Student: How does a binder cover a patch of exposed aromatic and aliphatic side chains while also suiting the charges around its rim? That is the problem posed by this type II toxin-antitoxin system RelE family toxin from Corynebacterium marambiense.

The target is: MSDGNFQVEFTTDAKEDLRDLDGGSQKRVAAAIKNKLAVAPQGYGHPLGSRRGGDLTGFRKLAVGDRDLSIIYEVVNGDRVVIWWVIGNRSDDECYSLT

The starting 82-residue minibinder is: SQEETIRLIKEKSRLVNRIRNEEDYEIVRRVAKRLIQIIIRLDELGEDYPPEILESAKFFVRKARELEAKVEAIEAAEAAAQ

Modelled complex:
């Protein structure tokens, strides 16, 4: 009945992704994490790959801003949220080749 | 669009083939992130895509997490020795 806050953890990639955002975007992402994901992470966002009938990856996606950013996260043991990445929704966000 | 879907699937195939036996932690992390970006874009386009893309992403994310844990354990041991 009463909700407890989830512990929020960040991967190294998530910390770098946040650091690379402008200050306004950092504030919006931080607010979404604090006010939505730390409180009720399964009540917000959507399972990644849900078009294929459920949670196939274990990851969830929450859109932030005018849907130009996505927080990729995982809910662990029902009491922790691991923030994996913060990703731009436009693929032309200076896509870097790994070749 | 269907052209973008085809390009994304081809990119996934190249990434998987290039790093199949990769052991460099940072390369594995970057590929896993890119595979997730591809999945996000395919979902936005509303296109069907092979389930193997999801399995590849899960595999490399798990591998990257295991490698990260090893690095953290080594760094913690070094800090304690100082």
């Amino acid at each position: 009945m009463s909700d407890g806050n989830f512990q929020v953890e960040f991967t190294t990639d998530a910390k770098e992704d946040l650091r690379d955002l402008d200050g306004g975007s950092q504030k919006r992402v931080a607010a979404a994490i604090k006010n939505k994901l730390a409180v009720a992470p399964q009540g917000y966002g959507h399972p990644l790959g849900s078009r294929r009938g459920g949670d196939l990856t274990g990851f969830r996606k929450l859109a932030v801003g005018d849907r130009d950013l996505s927080i990729i996260y995982e809910v662990v043991n029902g009491d922790r949220v691991v923030i994996w990445w913060v990703i731009g929704n436009r693929s032309d966000d200076e896509c870097y080749s790994l070749t | 669009s269907q052209e973008e879907t085809i390009r994304l699937i081809k990119e996934k195939s190249r990434l998987v083939n290039r790093i199949r036996n990769e052991e460099d932690y940072e390369i594995v992390r970057r590929v896993a992130k890119r595979l997730i970006q591809i999945i996000i874009r395919l979902d936005e386009l509303g296109e069907d895509y092979p389930p193997e893309i999801l399995e590849s992403a899960k595999f490399f994310v798990r591998k990257a997490r295991e490698l990260e844990a090893k690095v953290e354990a080594i760094e913690a041991a070094e800090a304690a020795a100082q």

Tutor: It approaches mainly with its second and third helices. Every structure and binding effect here is computed, not measured. Edited residues are the binder's, and the partners they touch are the target's. Each trial builds on the baseline, the best design so far, and only improvements carry forward.

Student: What comes of Glu4 to Pro, away from the interface, with Leu54 to Val, where helix 3 rests on Leu56 and Thr57?

Tutor: The pair is predicted to be tolerated. Val54 keeps both partners, so a shorter hydrophobe apparently suffices.

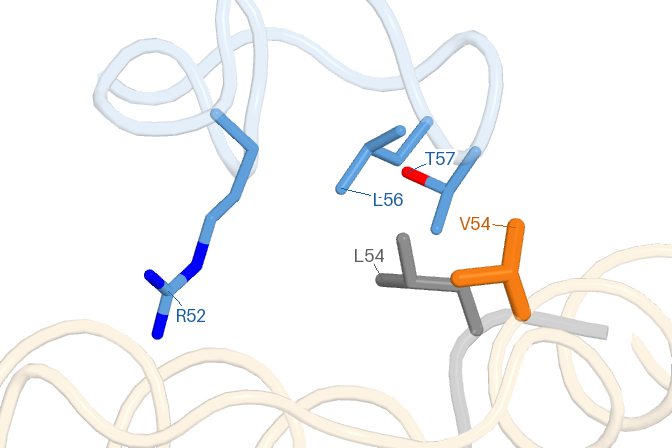
Leu54 to Val, old side chain gray and new orange, with target Arg52, Leu56 and Thr57 in blue. Each close-up shows one of several predicted models, with close polar atoms joined by dashes; the discussion ignores those that don't recur across predictions.

Student: Lys33 in helix 2 pairs with Asp17 and touches Trp85. What about Lys33 to Glu, plus Pro51 to Ser at a noncontacting position?

Tutor: Binding is less likely, by the model, and no reliable pose emerges. Glu33 may repel Asp17.

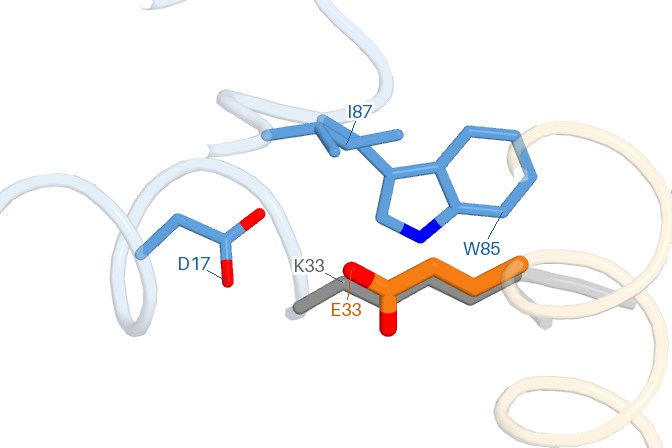
Lys33 to Glu near target Asp17, Trp85 and Ile87.

Student: And Lys33 to Asp at that same salt bridge, with Arg41 to Tyr, where the arginine grazes Arg90 and Ser91?

Tutor: The calculation strongly disfavors this, leaving the binder's placement uncertain. Charge repulsion is again plausible, though neither trial isolates position 33.

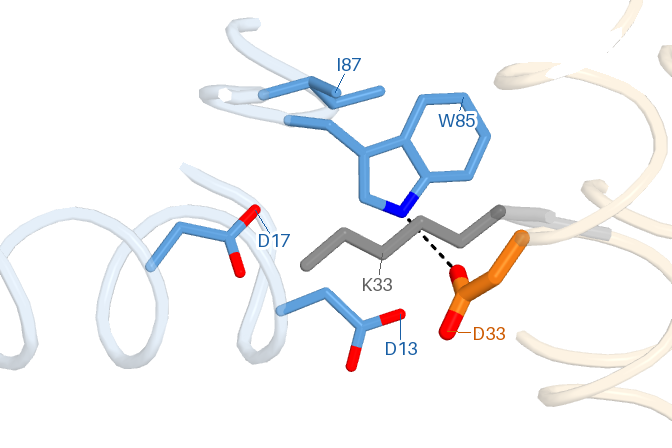
Lys33 to Asp near target Asp13, Asp17 and Trp85.

Student: Suppose we combine Gln37 to Asp, against Ile87, with Leu54 to Phe, against Leu56 and Thr57?

Tutor: The modelled interaction holds steady. Asp37 only brushes Ile87, while Phe54 meets Leu48 and Leu56, perhaps compensating.

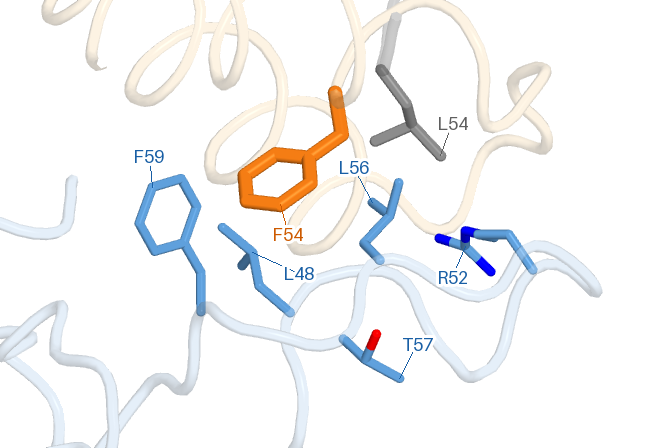
Leu54 to Phe beside target Leu48, Leu56 and Thr57.

Student: What of Leu54 to Ala with Lys58 to Arg? Both originals touch Thr57 and Leu56, the lysine hydrogen-bonding to the latter's backbone.

Tutor: Predicted binding hardly changes. Ala54 still touches Leu56 and Arg58 preserves the hydrogen bond, suggesting that bulk at 54 is optional.

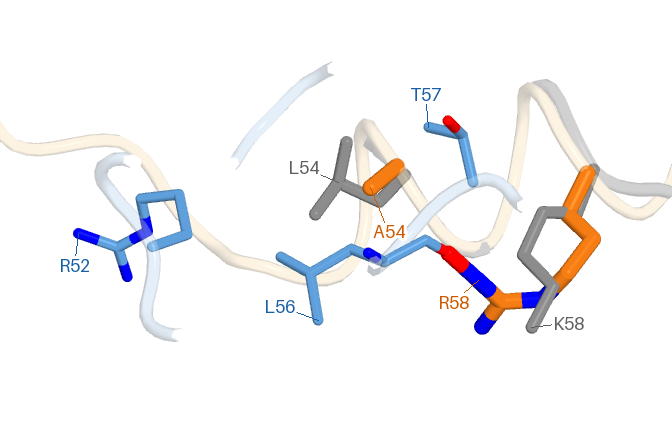
Lys58 to Arg and Leu54 to Ala by target Leu56 and Thr57.

Student: Ile36 in helix 2 nestles among Leu48, Phe59, Ile72 and Trp85. How does Ile36 to Ala fare, with Ile53 to Val off the interface?

Tutor: It is tolerated, by the model. Ala36 retains only Trp85. Binder Arg29 gains a salt bridge to Glu16, which might offset the lost packing.

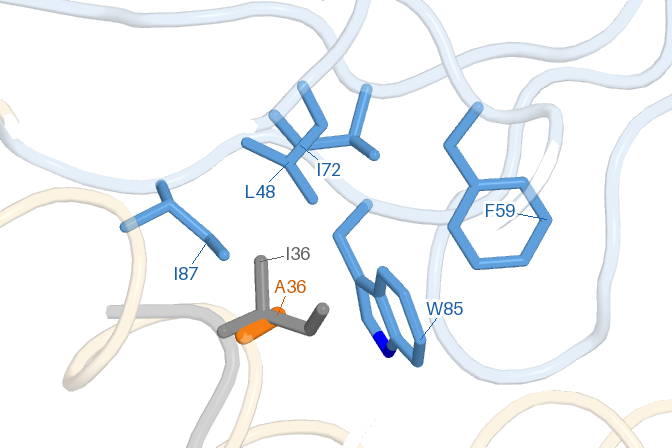
Ile36 to Ala among target Leu48, Phe59, Ile72 and Trp85.

Student: And Tyr49 to Ser, in the loop lying against Arg52, with Lys58 to Glu, beside Leu56 and Thr57?

Tutor: The calculation has no real preference. Ser49 loses contact, but Glu58 keeps both neighbors, so positive charge seems unnecessary there.

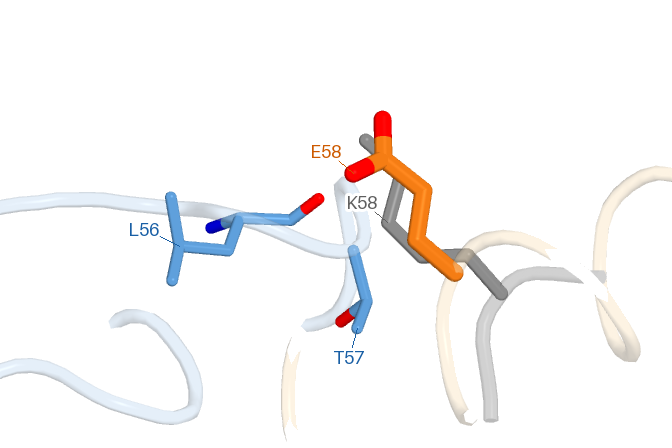
Lys58 to Glu beside target Leu56 and Thr57.

Student: Arg18 in helix 1 hydrogen-bonds to Leu98's backbone. Arg65 in helix 3 pairs with Glu74 and lies on Trp84, near Arg80. What about Arg18 to His with Arg65 to Met?

Tutor: That is predicted to be damaging, with no dependable pose. Methionine cannot form the salt bridge, a possible cause, though His18 may contribute.

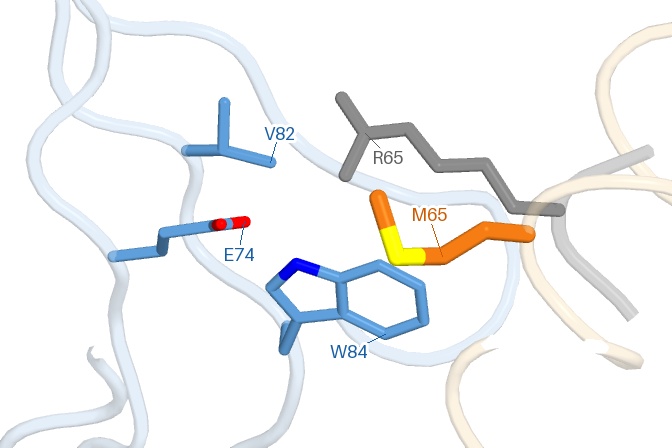
Arg65 to Met near target Glu74, Val82 and Trp84.

Student: What follows Ile40 to Thr, against Lys61 and Ile72, with Glu68 to Lys, replacing a hydrogen bond partner of Thr12?

Tutor: Binding is about as likely, by the model. The binder shifts and Thr40 merely skims Lys61, but Lys68 reaches Asp13 and Trp84, possibly balancing that loss.

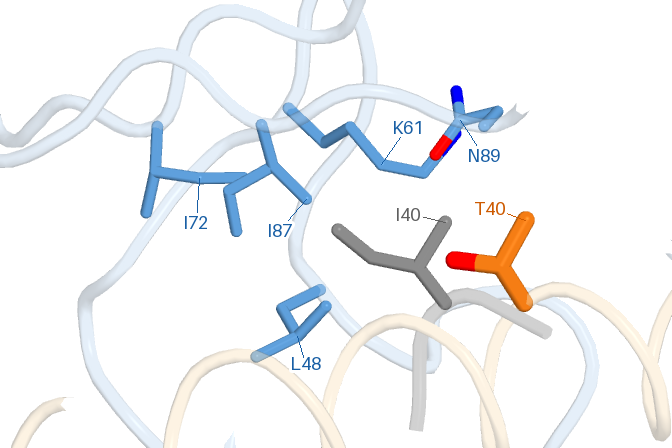
Ile40 to Thr near target Lys61 and Ile72.

Student: How about Lys58 to Gln and Glu68 to Gln, at the hydrogen bonds to Leu56 and Thr12?

Tutor: Together they are predicted to be tolerated. Gln58 keeps its bond while Gln68 disengages, implying that the Thr12 bond is dispensable.

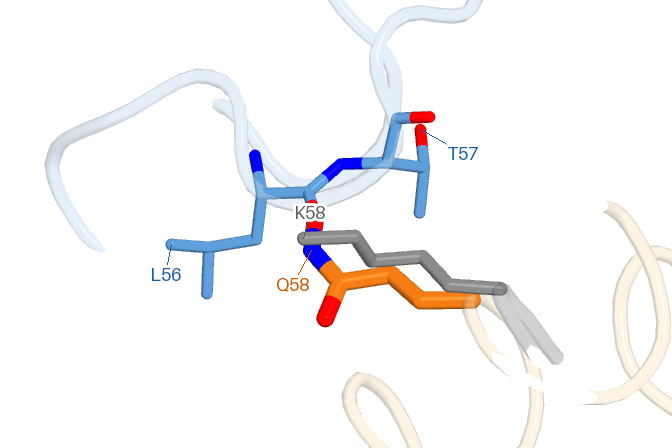
Lys58 to Gln beside target Leu56 and Thr57.

Student: And Ala32 to Arg, at the edge of Trp85, with Lys58 to Leu, at the Leu56 backbone bond?

Tutor: The modelled strength stays similar. Arg32 pairs with Asp13 and covers Trp85, while Leu58 meets Thr57 and Phe59. Packing lost elsewhere may cancel these gains.

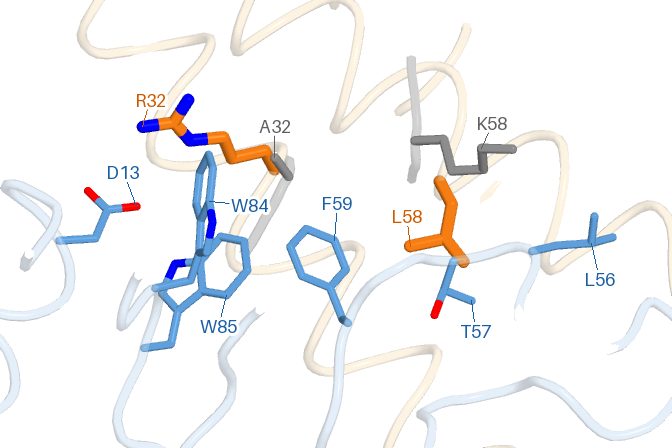
Lys58 to Leu and Ala32 to Arg with target Asp13, Thr57, Phe59 and Trp85.

Student: What about Arg18 to Asn, at the Leu98 bond, with Leu35 to Ile, which has no regular partner?

Tutor: This is neutral in the calculation. Neither new residue holds a contact, so that bond appears to matter little.

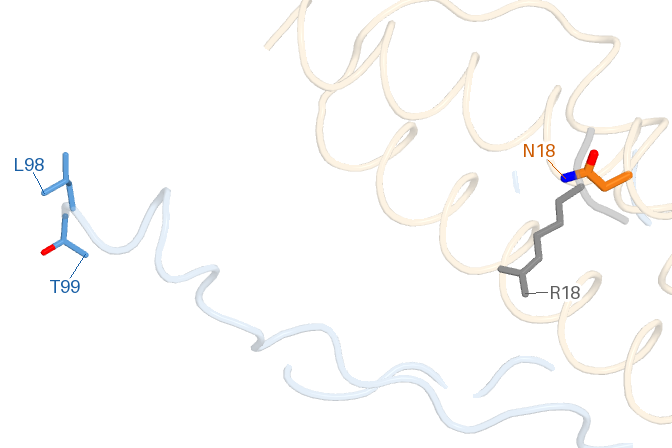
Arg18 to Asn near target Leu98 and Thr99.

Student: Then Arg18 to Leu, again at Leu98, with Gln37 to Tyr, at Ile87?

Tutor: Predicted binding is level, and the starting design remains the baseline. Leu18 rests against Leu98; Tyr37 keeps Ile87 and hydrogen-bonds to Ser91's backbone. That bond may simply replace one to water.

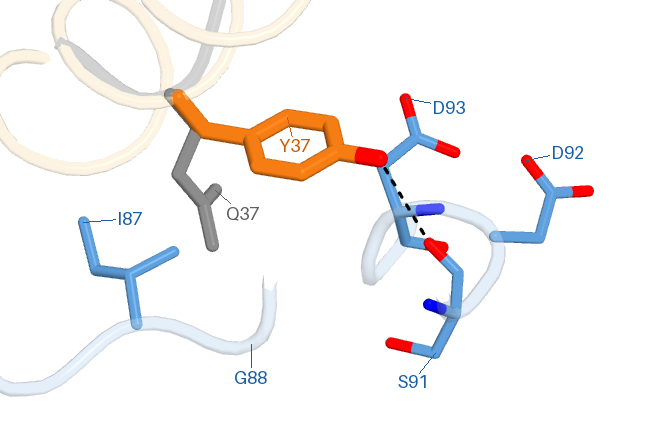
Gln37 to Tyr near target Ile87 and Ser91.

Student: Ile39 in helix 2 touches Leu48, and Val61 in helix 3 touches Phe59, Trp84 and Trp85. What do Ile39 to Leu and Val61 to Ala do?

Tutor: They are predicted to be advantageous and enter the baseline. Leu39 meets Leu56, Ala61 keeps Phe59, and the pose shifts, bringing binder Ala32 onto Trp85 and binder Glu44 onto Asn89. Less bulk at 61 may let the helices settle better, but neither edit is tested alone.

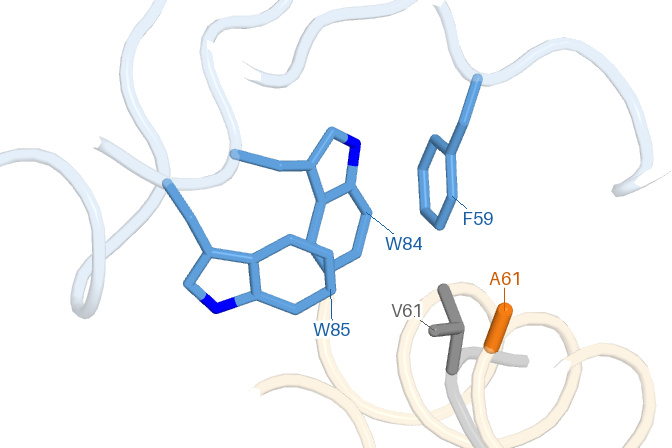
Val61 to Ala facing target Phe59, Trp84 and Trp85.

Student: From there, what about Ile40 to Gln, now against Lys61, Ile72 and Ile87, with Gly46 to His, in the loop grazing Arg51 and Arg52?

Tutor: The modelled interaction gets weaker. In a shifted pose, Gln40 hydrogen-bonds to Ser70 and Asn89 but leaves Ile72, and His46 just brushes Arg51. The new bonds may not repay the packing lost here and elsewhere.

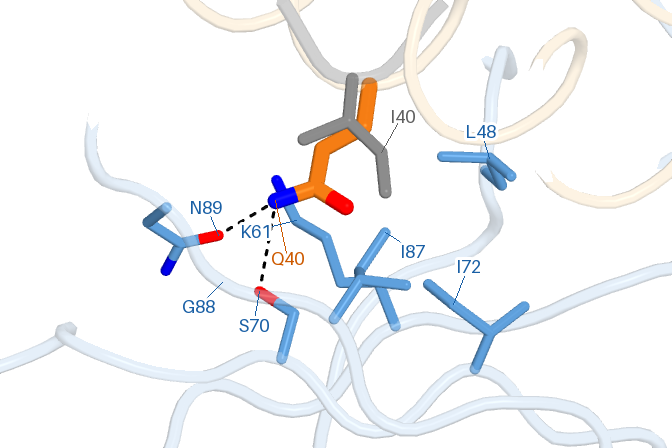
Ile40 to Gln among target Lys61, Ser70, Ile72 and Asn89.

Student: And Ile36 to Gln, amid Leu48, Phe59, Ile72 and Trp85, with Glu44 to Ile, against Asn89?

Tutor: That design is far less likely to bind, by the model, and has no trustworthy pose. Burying an amide among hydrophobes may cost more than alanine's gap does, although Ile44 could share the blame.

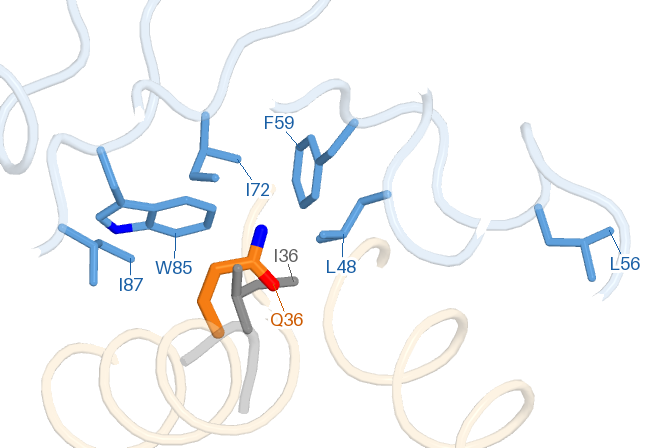
Ile36 to Gln among target Leu48, Phe59, Ile72 and Trp85.

Student: What of Arg41 to Tyr, currently without a partner, and Ala61 to Tyr, against Phe59?

Tutor: The pair is disfavored by the calculation. Tyr41 bonds to Gly88's backbone and touches Asn89; Tyr61 bonds to Asp13 and touches Trp84 and Trp85. However, the binder moves and its Ile36 loses Leu48, so the rings may disturb the overall fit.

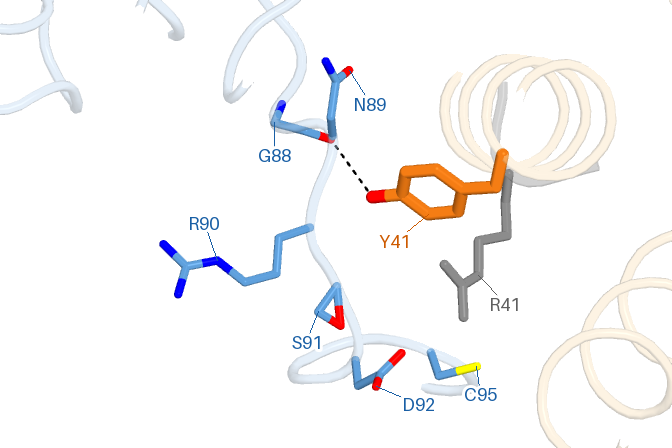
Arg41 to Tyr near target Gly88 and Asn89.

Student: How do Ile36 to Met, in that hydrophobic cluster, and Lys58 to Ala, now against Leu56, fare?

Tutor: The modelled interaction gets much stronger, and both edits join the baseline. Met36 contacts Leu48, Phe59 and Trp85, while Ala58 contacts Thr57 and Phe59. As the pose shifts, binder Ile40 gains Leu48 and binder Arg29 pairs with Glu16. Flexible methionine and compact alanine may together permit a closer fit.

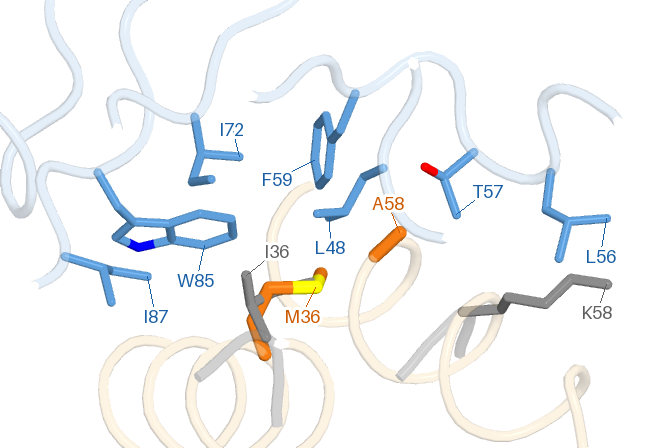
Ile36 to Met and Lys58 to Ala with target Leu48, Thr57, Phe59 and Trp85.

Student: Which design is best overall?

Tutor: The one carrying Ile36 to Met, Ile39 to Leu, Lys58 to Ala and Val61 to Ala, which the calculation greatly favors over the start, with a confidently predicted interface.

Its sequence is: SQEETIRLIKEKSRLVNRIRNEEDYEIVRRVAKRLMQILIRLDELGEDYPPEILESAAFFARKARELEAKVEAIEAAEAAAQ

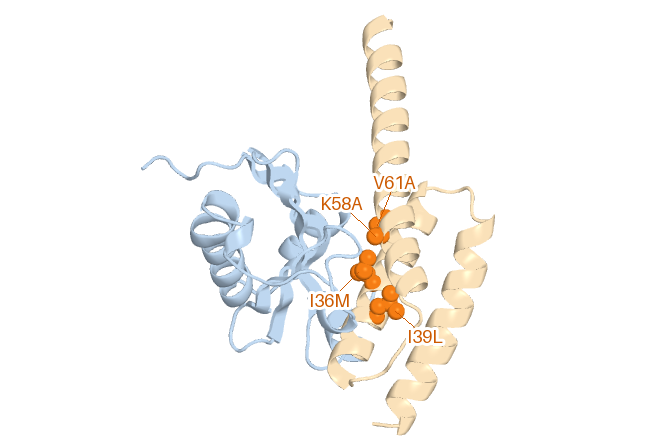
The final complex, target pale blue and binder pale orange, with changed side chains as orange spheres.

Student: So what does this target want from a binder?

Tutor: The predictions favor hydrophobes at binder positions 36 and 40, together covering Leu48, Phe59, Ile72 and Trp85, with small residues at 58 and 61 against the aromatic surface. Around them, the favored design matches charges: binder Arg29 and Lys33 meet Asp13, Glu16 and Asp17; binder Arg62 and Arg65 meet Glu74 and Glu9; and binder Asp43, Glu44 and Asp48 meet Arg51, Arg52 and Lys61. Binder position 54 accepts hydrophobes of varied size.

Since the edits come in pairs, the warnings are tentative, but the predictions argue against an acid at binder position 33, glutamine at 36 or 40, a large ring at 61, and losing the positive charge at 65.